Substitutions in a nanobody designed against TusB

The target was the sulfurtransferase complex subunit TusB from Sessilibacter corallicola.

Target sequence: MILHIVSTSPFNSSHLVDCLNVITESDALLLIGDGVYGLTNAHLANIEDKSIKEVFAIKDDCLARALDTTPTPRVLSIDFHQMVEIVERYPLCQSWF

Starting nanobody, numbered sequentially along the chain: QVQLQESGGGLVQAGGSLRLSCAKSGRTYSVYSMGWFRQAPGKEREFVAAINQITGATNYADSVKGRFTILRDKGMNTAYLQMNSLEPEDTAVYYCAAFLRNDDTRGFEIFWGQGTQVTVSS

Modelled complex:
């Protein structure tokens, strides 16, 4: 069980695509910073096409970029408290940037 | 090496105030967000407050809203928790947590402080 953290825009990098190529159904995805642009229509389908245990996005980062915090029921937007609990649930963490 | 150092705890009478600080030291990491948790003996750890060091957005537990204020320093390495109108139920060890980005690898990690005791006497 790995928590994958993507912090770069899919418009400017391949990091989300690279992450999705190795992510498994027992893993989670956390979008932070510019990584929340993965929730835009052009990129959200790539996330929805994968069997991912949980998908998270940092609420403050979405709001700062005028993005929908709940573009699909599959994505949970989270605050700092929730983020700490999530990081503690996953024994391994992989950052993509 | 990264360390989070809490300070400002102590003994205070009910109705009093304390100000906690959490300072990140070390050069390799940048602060993304900082927050406070607390744990009383025999109880589960409880979220208190957090601040995004980049945006300044704040978040509070319902039990402390209106009494506690979280603030950040200009240097972005320090957060403060101003605790007013303290009650005996606020007695706990207060832990700082920080979500840090490694400046070299750009990866994110959570770091915890050692904790500082706050005791509110009736």
């Amino acid at each position: 069980m790995i928590l994958h953290i993507v912090s770069t825009s899919p418009f400017n990098s391949s990091h989300l695509v690279d992450c999705l190529n190795v992510i498994t159904e027992s893993d989670a995805l956390l979008l932070i910073g510019d990584g929340v642009y993965g929730l835009t229509n052009a990129h959200l389908a790539n996330i929805e096409d994968k069997s991912i245990k949980e998908v998270f996005a940092i609420k403050d980062d979405c709001l700062a970029r005028a993005l929908d915090t709940t573009p699909t029921p599959r994505v949970l937007s989270i605050d700092f408290h929730q983020m700490v609990e999530i990081v503690e649930r996953y024994p391994l963490c992989q950052s993509w940037f | 090496q990264v360390q989070l150092q809490e300070s400002g705890g102590g003994l205070v009478q009910a109705g009093g105030s304390l100000r906690l600080s959490c300072a990140k030291s070390g050069r390799t990491y940048s602060v993304y967000s900082m927050g406070w948790f607390r744990q009383a003996p025999g109880k589960e750890r409880e979220f208190v407050a957090a601040i995004n060091q980049i945006t300044g957005a704040t978040n509070y537990a319902d039990s402390v809203k209106g009494r506690f204020t979280i603030l950040r320093d200009k240097g972005m390495n320090t957060a403060y928790l101003q605790m007013n109108s303290l009650e005996p139920e606020d007695t706990a060890v207060y832990y700082c947590a920080a979500f840090l980005r490694n400046d070299d690898t750009r990866g994110f990690e959570i770091f915890w402080g050692q904790g500082t005791q706050v005791t509110v006497s009736s």

All structures and effects on binding were computed rather than measured, with each outcome reflecting how a predicted interface was rated.

1. G107→Q in CDR3 gave a predicted gain and was carried into the parent, the best design so far. Glycine had only grazed target S95 and F97, whereas Q107 hydrogen-bonded to the S95 backbone. This added anchor on a target strand may have outweighed the lost contact between binder I110 and target M83.

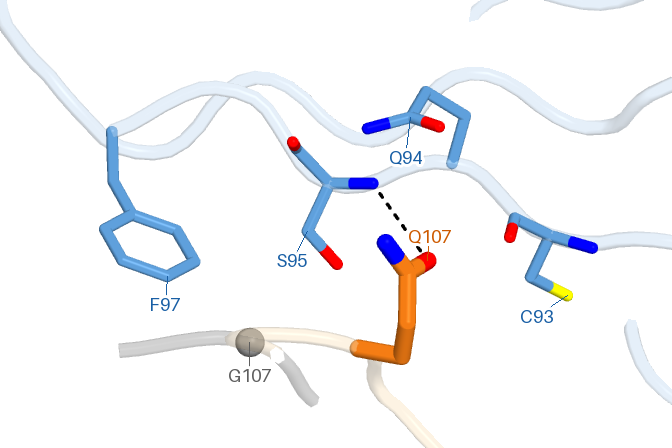
G107→Q with target C93, Q94, S95 and F97, showing the old residue in gray, the new in orange and the target's in blue. Throughout, dashed lines are the polar contacts of just the one model drawn; the discussion ignores those that don't recur across predictions.

2. S33→G in CDR1 and A97→G in CDR3 together reduced predicted binding and were discarded. Both original residues rested against target F80, which the glycines hardly reached. Binder F99 gained contact with that ring, but Q107 and F108 lost their hydrogen bonds to target S95. Poorer packing or a looser backbone could have been responsible.

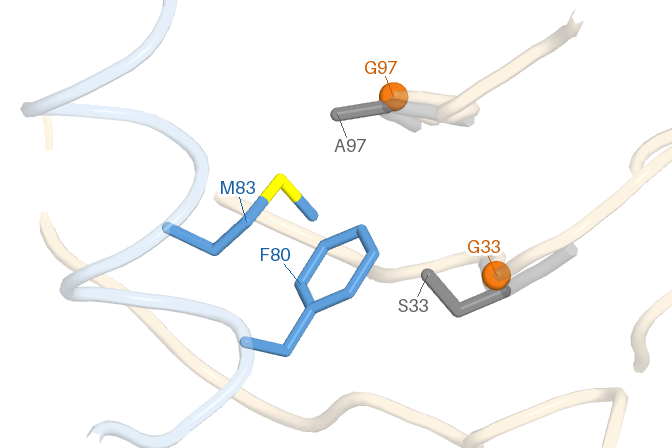
S33→G and A97→G with target F80 and M83.

3. F108→S in CDR3 caused a large predicted loss, so the parent stood. Phenylalanine had packed against target I5, I32 and S95, with a backbone hydrogen bond to S95. The variant could not be placed reliably, suggesting that these isoleucines needed more cover than a small polar residue provides.

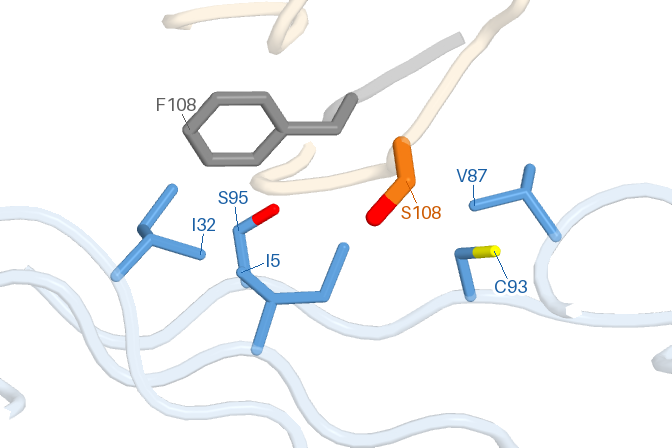
F108→S, laid onto the parent's pose, with target I5, I32 and S95.

4. With F99→I in CDR3, predicted affinity was lower, and the parent was retained. Phenylalanine had contacted target M83 and V87; isoleucine met F80, M83 and V84. Binder R106, Q107 and F108 all lost hydrogen bonds to target S95, so the β-branched side chain may have shifted the loop.

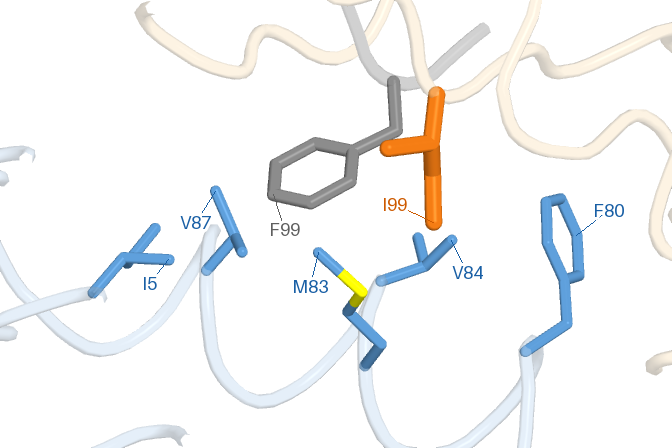
F99→I among target F80, M83, V84 and V87.

5. F99→V greatly underperformed the parent in silico and was dropped. Valine kept target M83 and exchanged V87 for F80, while binder Q107 and F108 again lost their bonds to target S95. Branched like isoleucine but smaller, it probably filled this hydrophobic site less well still.

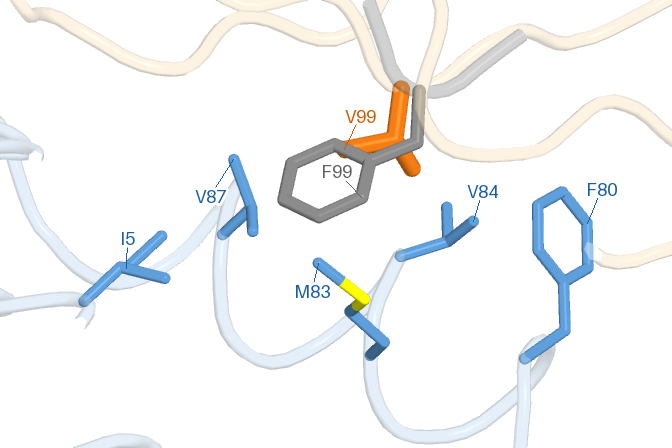
F99→V among target F80, M83, V84 and V87.

6. F99→M with F108→Y improved predicted binding, and both were kept. Methionine retained target M83 but released V87. Tyrosine preserved the packing against target I5 and I32 and the backbone bond to S95, and also reached S7, a plausible partner for its hydroxyl. Binder Y32 traded packing with target I32 for D61, and binder R106 and I110 lost links to target S95 and V84, respectively. Neither substitution was tested alone.

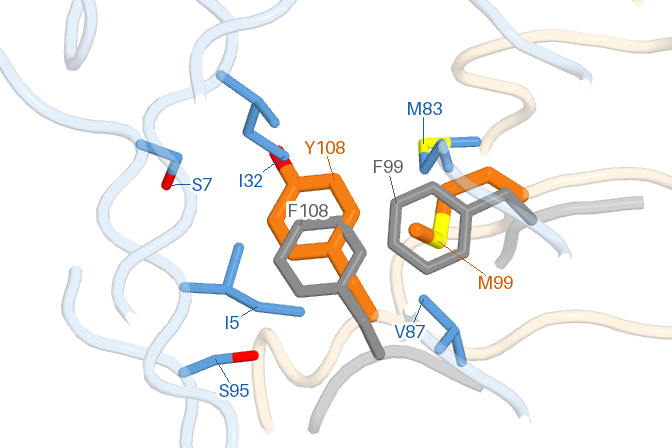
F99→M and F108→Y with target I5, S7, I32, M83 and S95.

7. R101→F in CDR3 raised predicted affinity and joined the parent. Arginine had no stable partner on the target, whereas phenylalanine lay against target F97, and binder Y32 regained target I32. Pairing the two aromatic rings likely buried additional nonpolar surface.

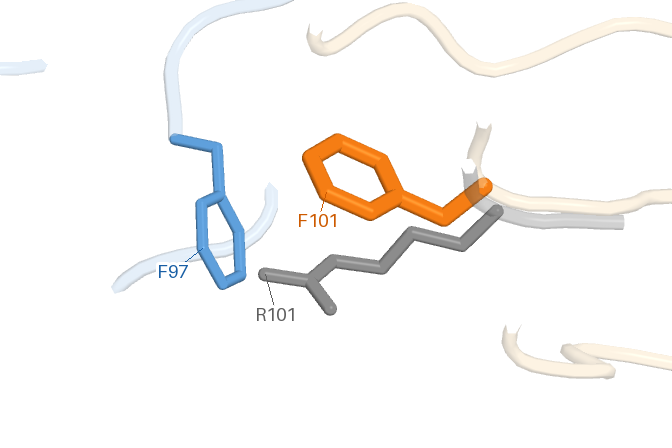
R101→F beside target F97.

8. The combination of S33→A, I54→E in CDR2 and D103→H in CDR3 outperformed the parent in silico and replaced it. Alanine maintained serine's contact with target F80. Position 54, previously unengaged, formed a salt bridge with target R65, although near the like-charged D61. Position 103 made no lasting contact before or after. Binder Y32 gained target M83, and binder N59 lost a hydrogen bond to target D79. The salt bridge was a plausible contributor, but its effect was not isolated.

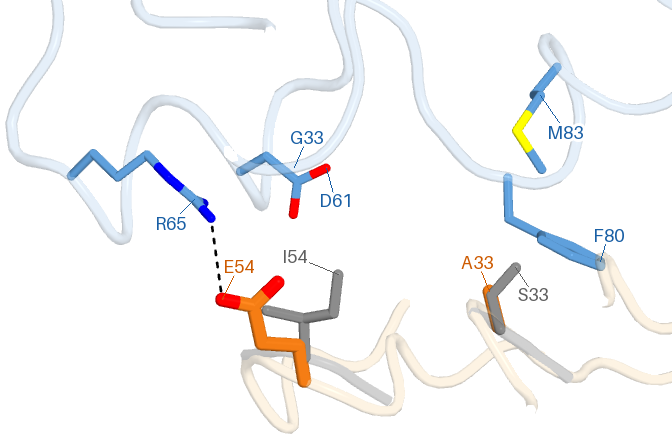
I54→E and S33→A with target D61, R65 and F80.

9. N59→K in CDR2, with A98→I and Q107→S in CDR3, sharply reduced predicted binding, and none was retained. Positions 59 and 98 were marginal to the interface in both designs. Glutamine had packed against target S95 and hydrogen-bonded to it, while the shorter serine only brushed it. That loss of reach may have mattered, though so might the other substitutions.

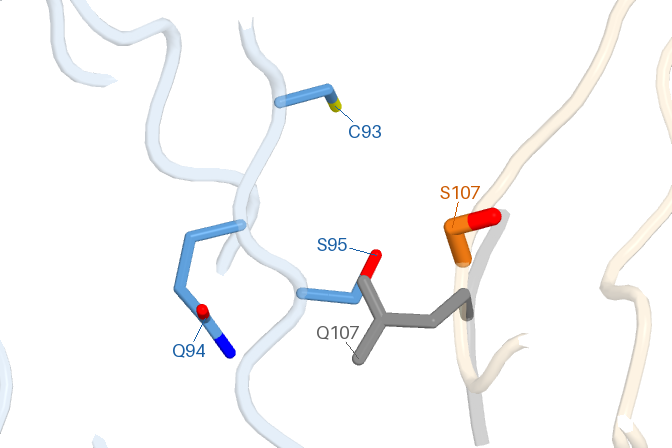
Q107→S with target C93, Q94 and S95.

10. Y32→F in CDR1 produced a large predicted loss and was rejected. The ring still met target I32 and M83 and added I58, but lost both packing and a hydrogen bond with D61. Binder Y108 also lost a hydrogen bond to target S7. Because only a hydroxyl was removed, its bond to the D61 carboxylate appeared important.

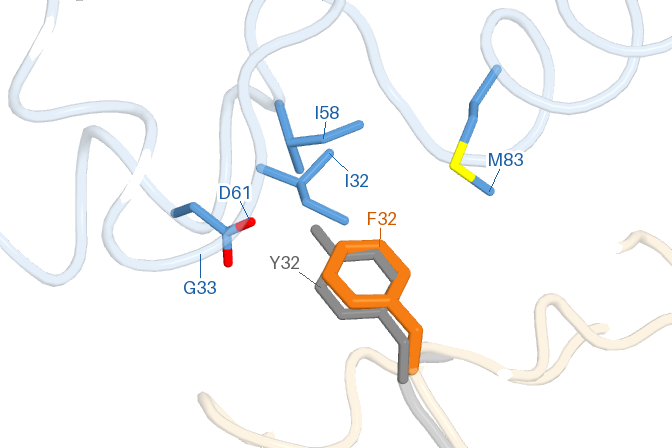
Y32→F with target I32, I58, D61 and M83.

11. Pairing Y32→F with F101→N lowered predicted affinity, leaving the parent in place. Binder F32 again lacked the bond to target D61. Asparagine kept contact with target F97 and hydrogen-bonded to S95, from which binder Q107 disengaged, while binder N52 gained a bond to target D60. The loss was milder than with Y32→F alone, suggesting partial compensation by asparagine in this background.

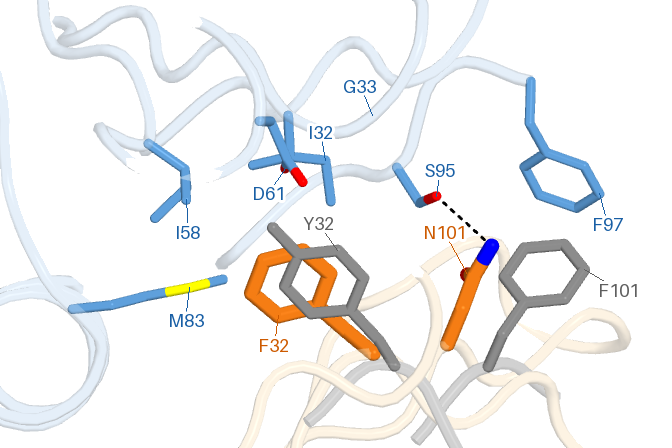
Y32→F and F101→N with target I32, D61, S95 and F97.

12. G35→E in CDR1 with E54→Y underperformed by a wide margin in silico and was set aside. No reliable binding geometry emerged. Tyrosine could not preserve the salt bridge to target R65, and glutamate added bulk and charge where glycine had skimmed target F80. Either could have disrupted the interface.

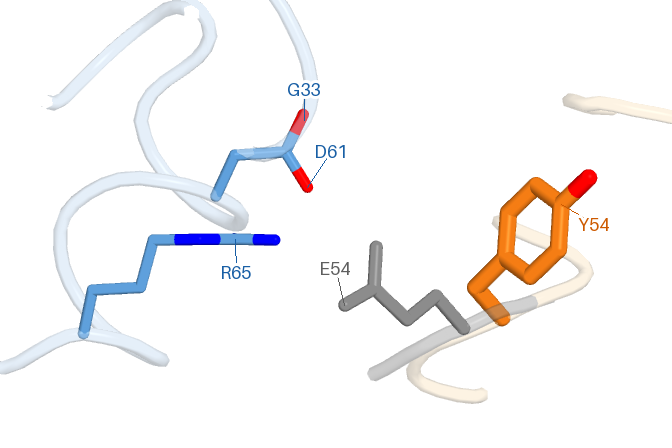
E54→Y with target G33, D61 and R65.

13. F101→W reduced predicted binding, so phenylalanine stayed. The larger ring kept target F97 and also reached S95, while binder Q107 lost its packing there and Y108 its hydrogen bond to target S7. Tryptophan may have crowded the glutamine, a cost apparently not repaid by a new bond from binder W112 to target E88.

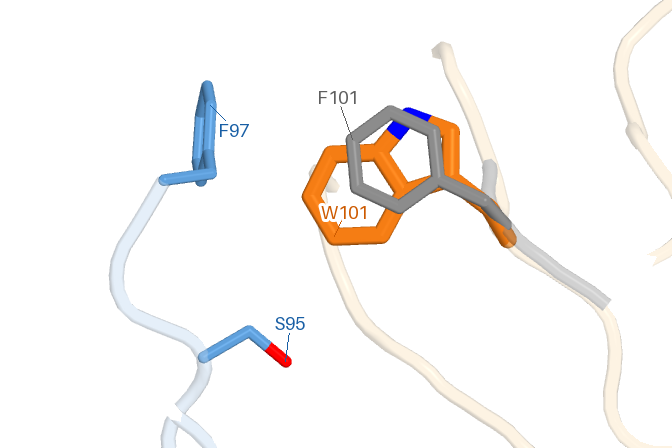
F101→W beside target S95 and F97.

14. Predicted affinity was much lower with M99→Y, which was not kept. Tyrosine added target V87 to methionine's M83 contact, but binder F37, Q107 and Y108 lost interactions with target F80, S95 and S7, respectively. A rigid ring with a polar tip may have fitted this hydrophobic site poorly and displaced its neighbors.

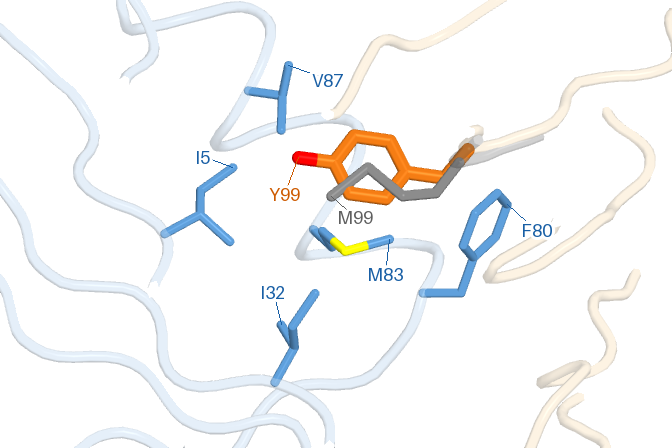
M99→Y among target I5, I32, F80, M83 and V87.

15. N52→M in CDR2 and I110→M in CDR3 yielded a predicted gain and were adopted. Binder M52 stayed against target D60 but gave up asparagine's hydrogen bond to D61. The longer M110 spanned target V84 and V87, where isoleucine had met only V87. Better hydrophobic coverage may have helped, though the substitutions were not separated. The gain came despite losing the bond from binder Y108 to target S7 and one from Q107 to target S95, so neither appeared essential.

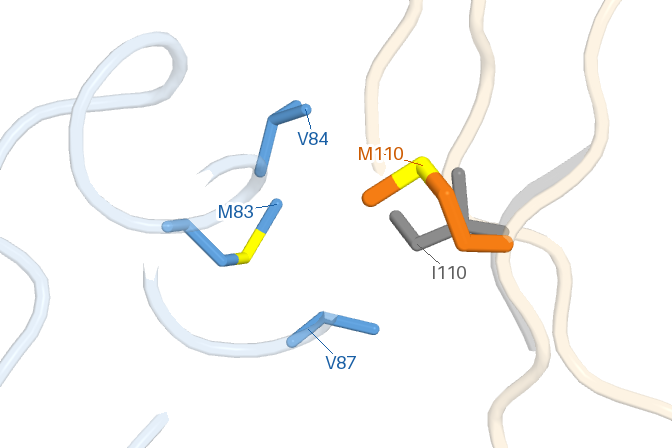
I110→M with target M83, V84 and V87.

16. Y32→R strongly reduced predicted binding and was discarded. Arginine kept target I32 and formed a salt bridge with D61, but lost tyrosine's packing against D61 and M83. Together with trial 10, this suggested that the site favored an aromatic ring and a hydrogen-bond donor in the same residue.

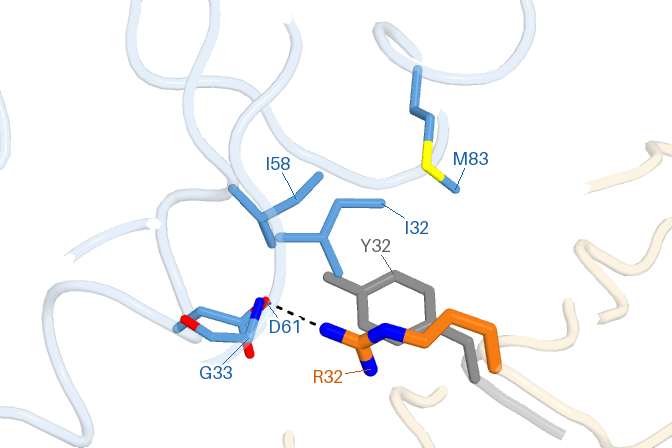
Y32→R with target I32, D61 and M83.

17. T55→Q in CDR2 with Y108→R underperformed in silico, and the parent was retained. Glutamine settled against target A64, which threonine had scarcely reached. Arginine preserved the contacts with target I5 and I32 and the backbone bond to S95 but lost S7, and binder Q107 stopped packing against target S95. A charge beside the isoleucines may have been unfavorable, although the substitutions were only assessed together.

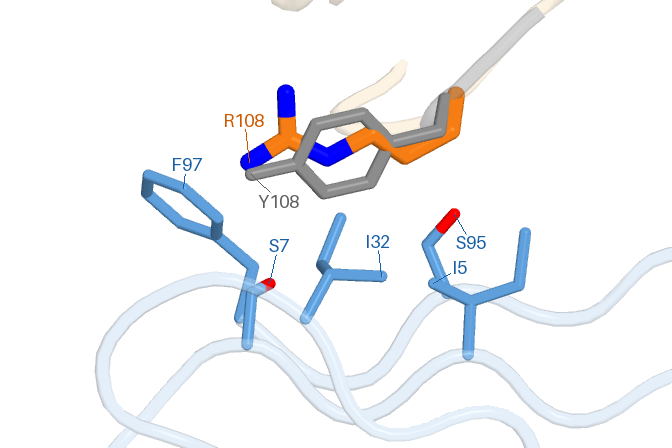
Y108→R with target I5, S7, I32 and S95.

The best design came from trial 15 and far outperformed the starting nanobody in silico, with a confidently predicted interface. It carried S33→A, N52→M, I54→E, F99→M, R101→F, D103→H, G107→Q, F108→Y and I110→M.

Final sequence: QVQLQESGGGLVQAGGSLRLSCAKSGRTYSVYAMGWFRQAPGKEREFVAAIMQETGATNYADSVKGRFTILRDKGMNTAYLQMNSLEPEDTAVYYCAAMLFNHDTRQYEMFWGQGTQVTVSS

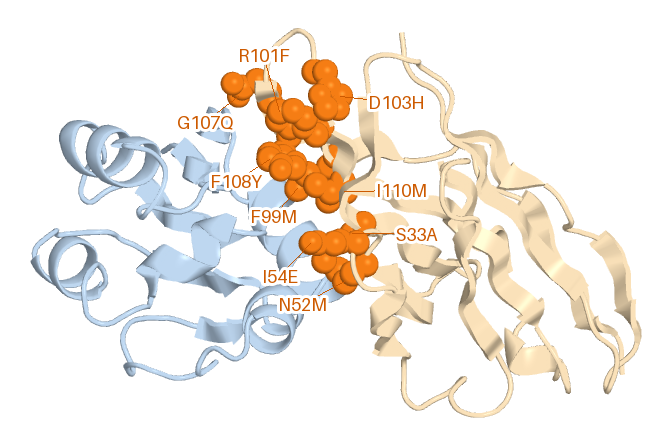
The final complex, with the target pale blue, the binder pale orange and side chains that differ from the start as orange spheres.

Overall, the predictions favored hydrophobic packing secured by a few polar contacts. The clearest preferences were tyrosine at binder position 32, covering target I32 and M83 while bonding to D61, and an aromatic ring at 108 over target I5 and I32. Binder Q107 against target S95 and F101 against target F97 each gave a predicted gain alone. Methionines at 99 and 110 along target M83, V84 and V87, methionine at 52 by target D60, and glutamate at 54 facing target R65 were supported only in combinations. Binder A33, F37, F47, A50 and W112 covered target F80, H81 and V84, and binder R45 paired with target E88; of these positions, only 33 was varied. The predictions disfavored losing the ring or hydroxyl at 32, β-branched residues or tyrosine at 99, tryptophan at 101, serine at 108, and paired glycines at 33 and 97.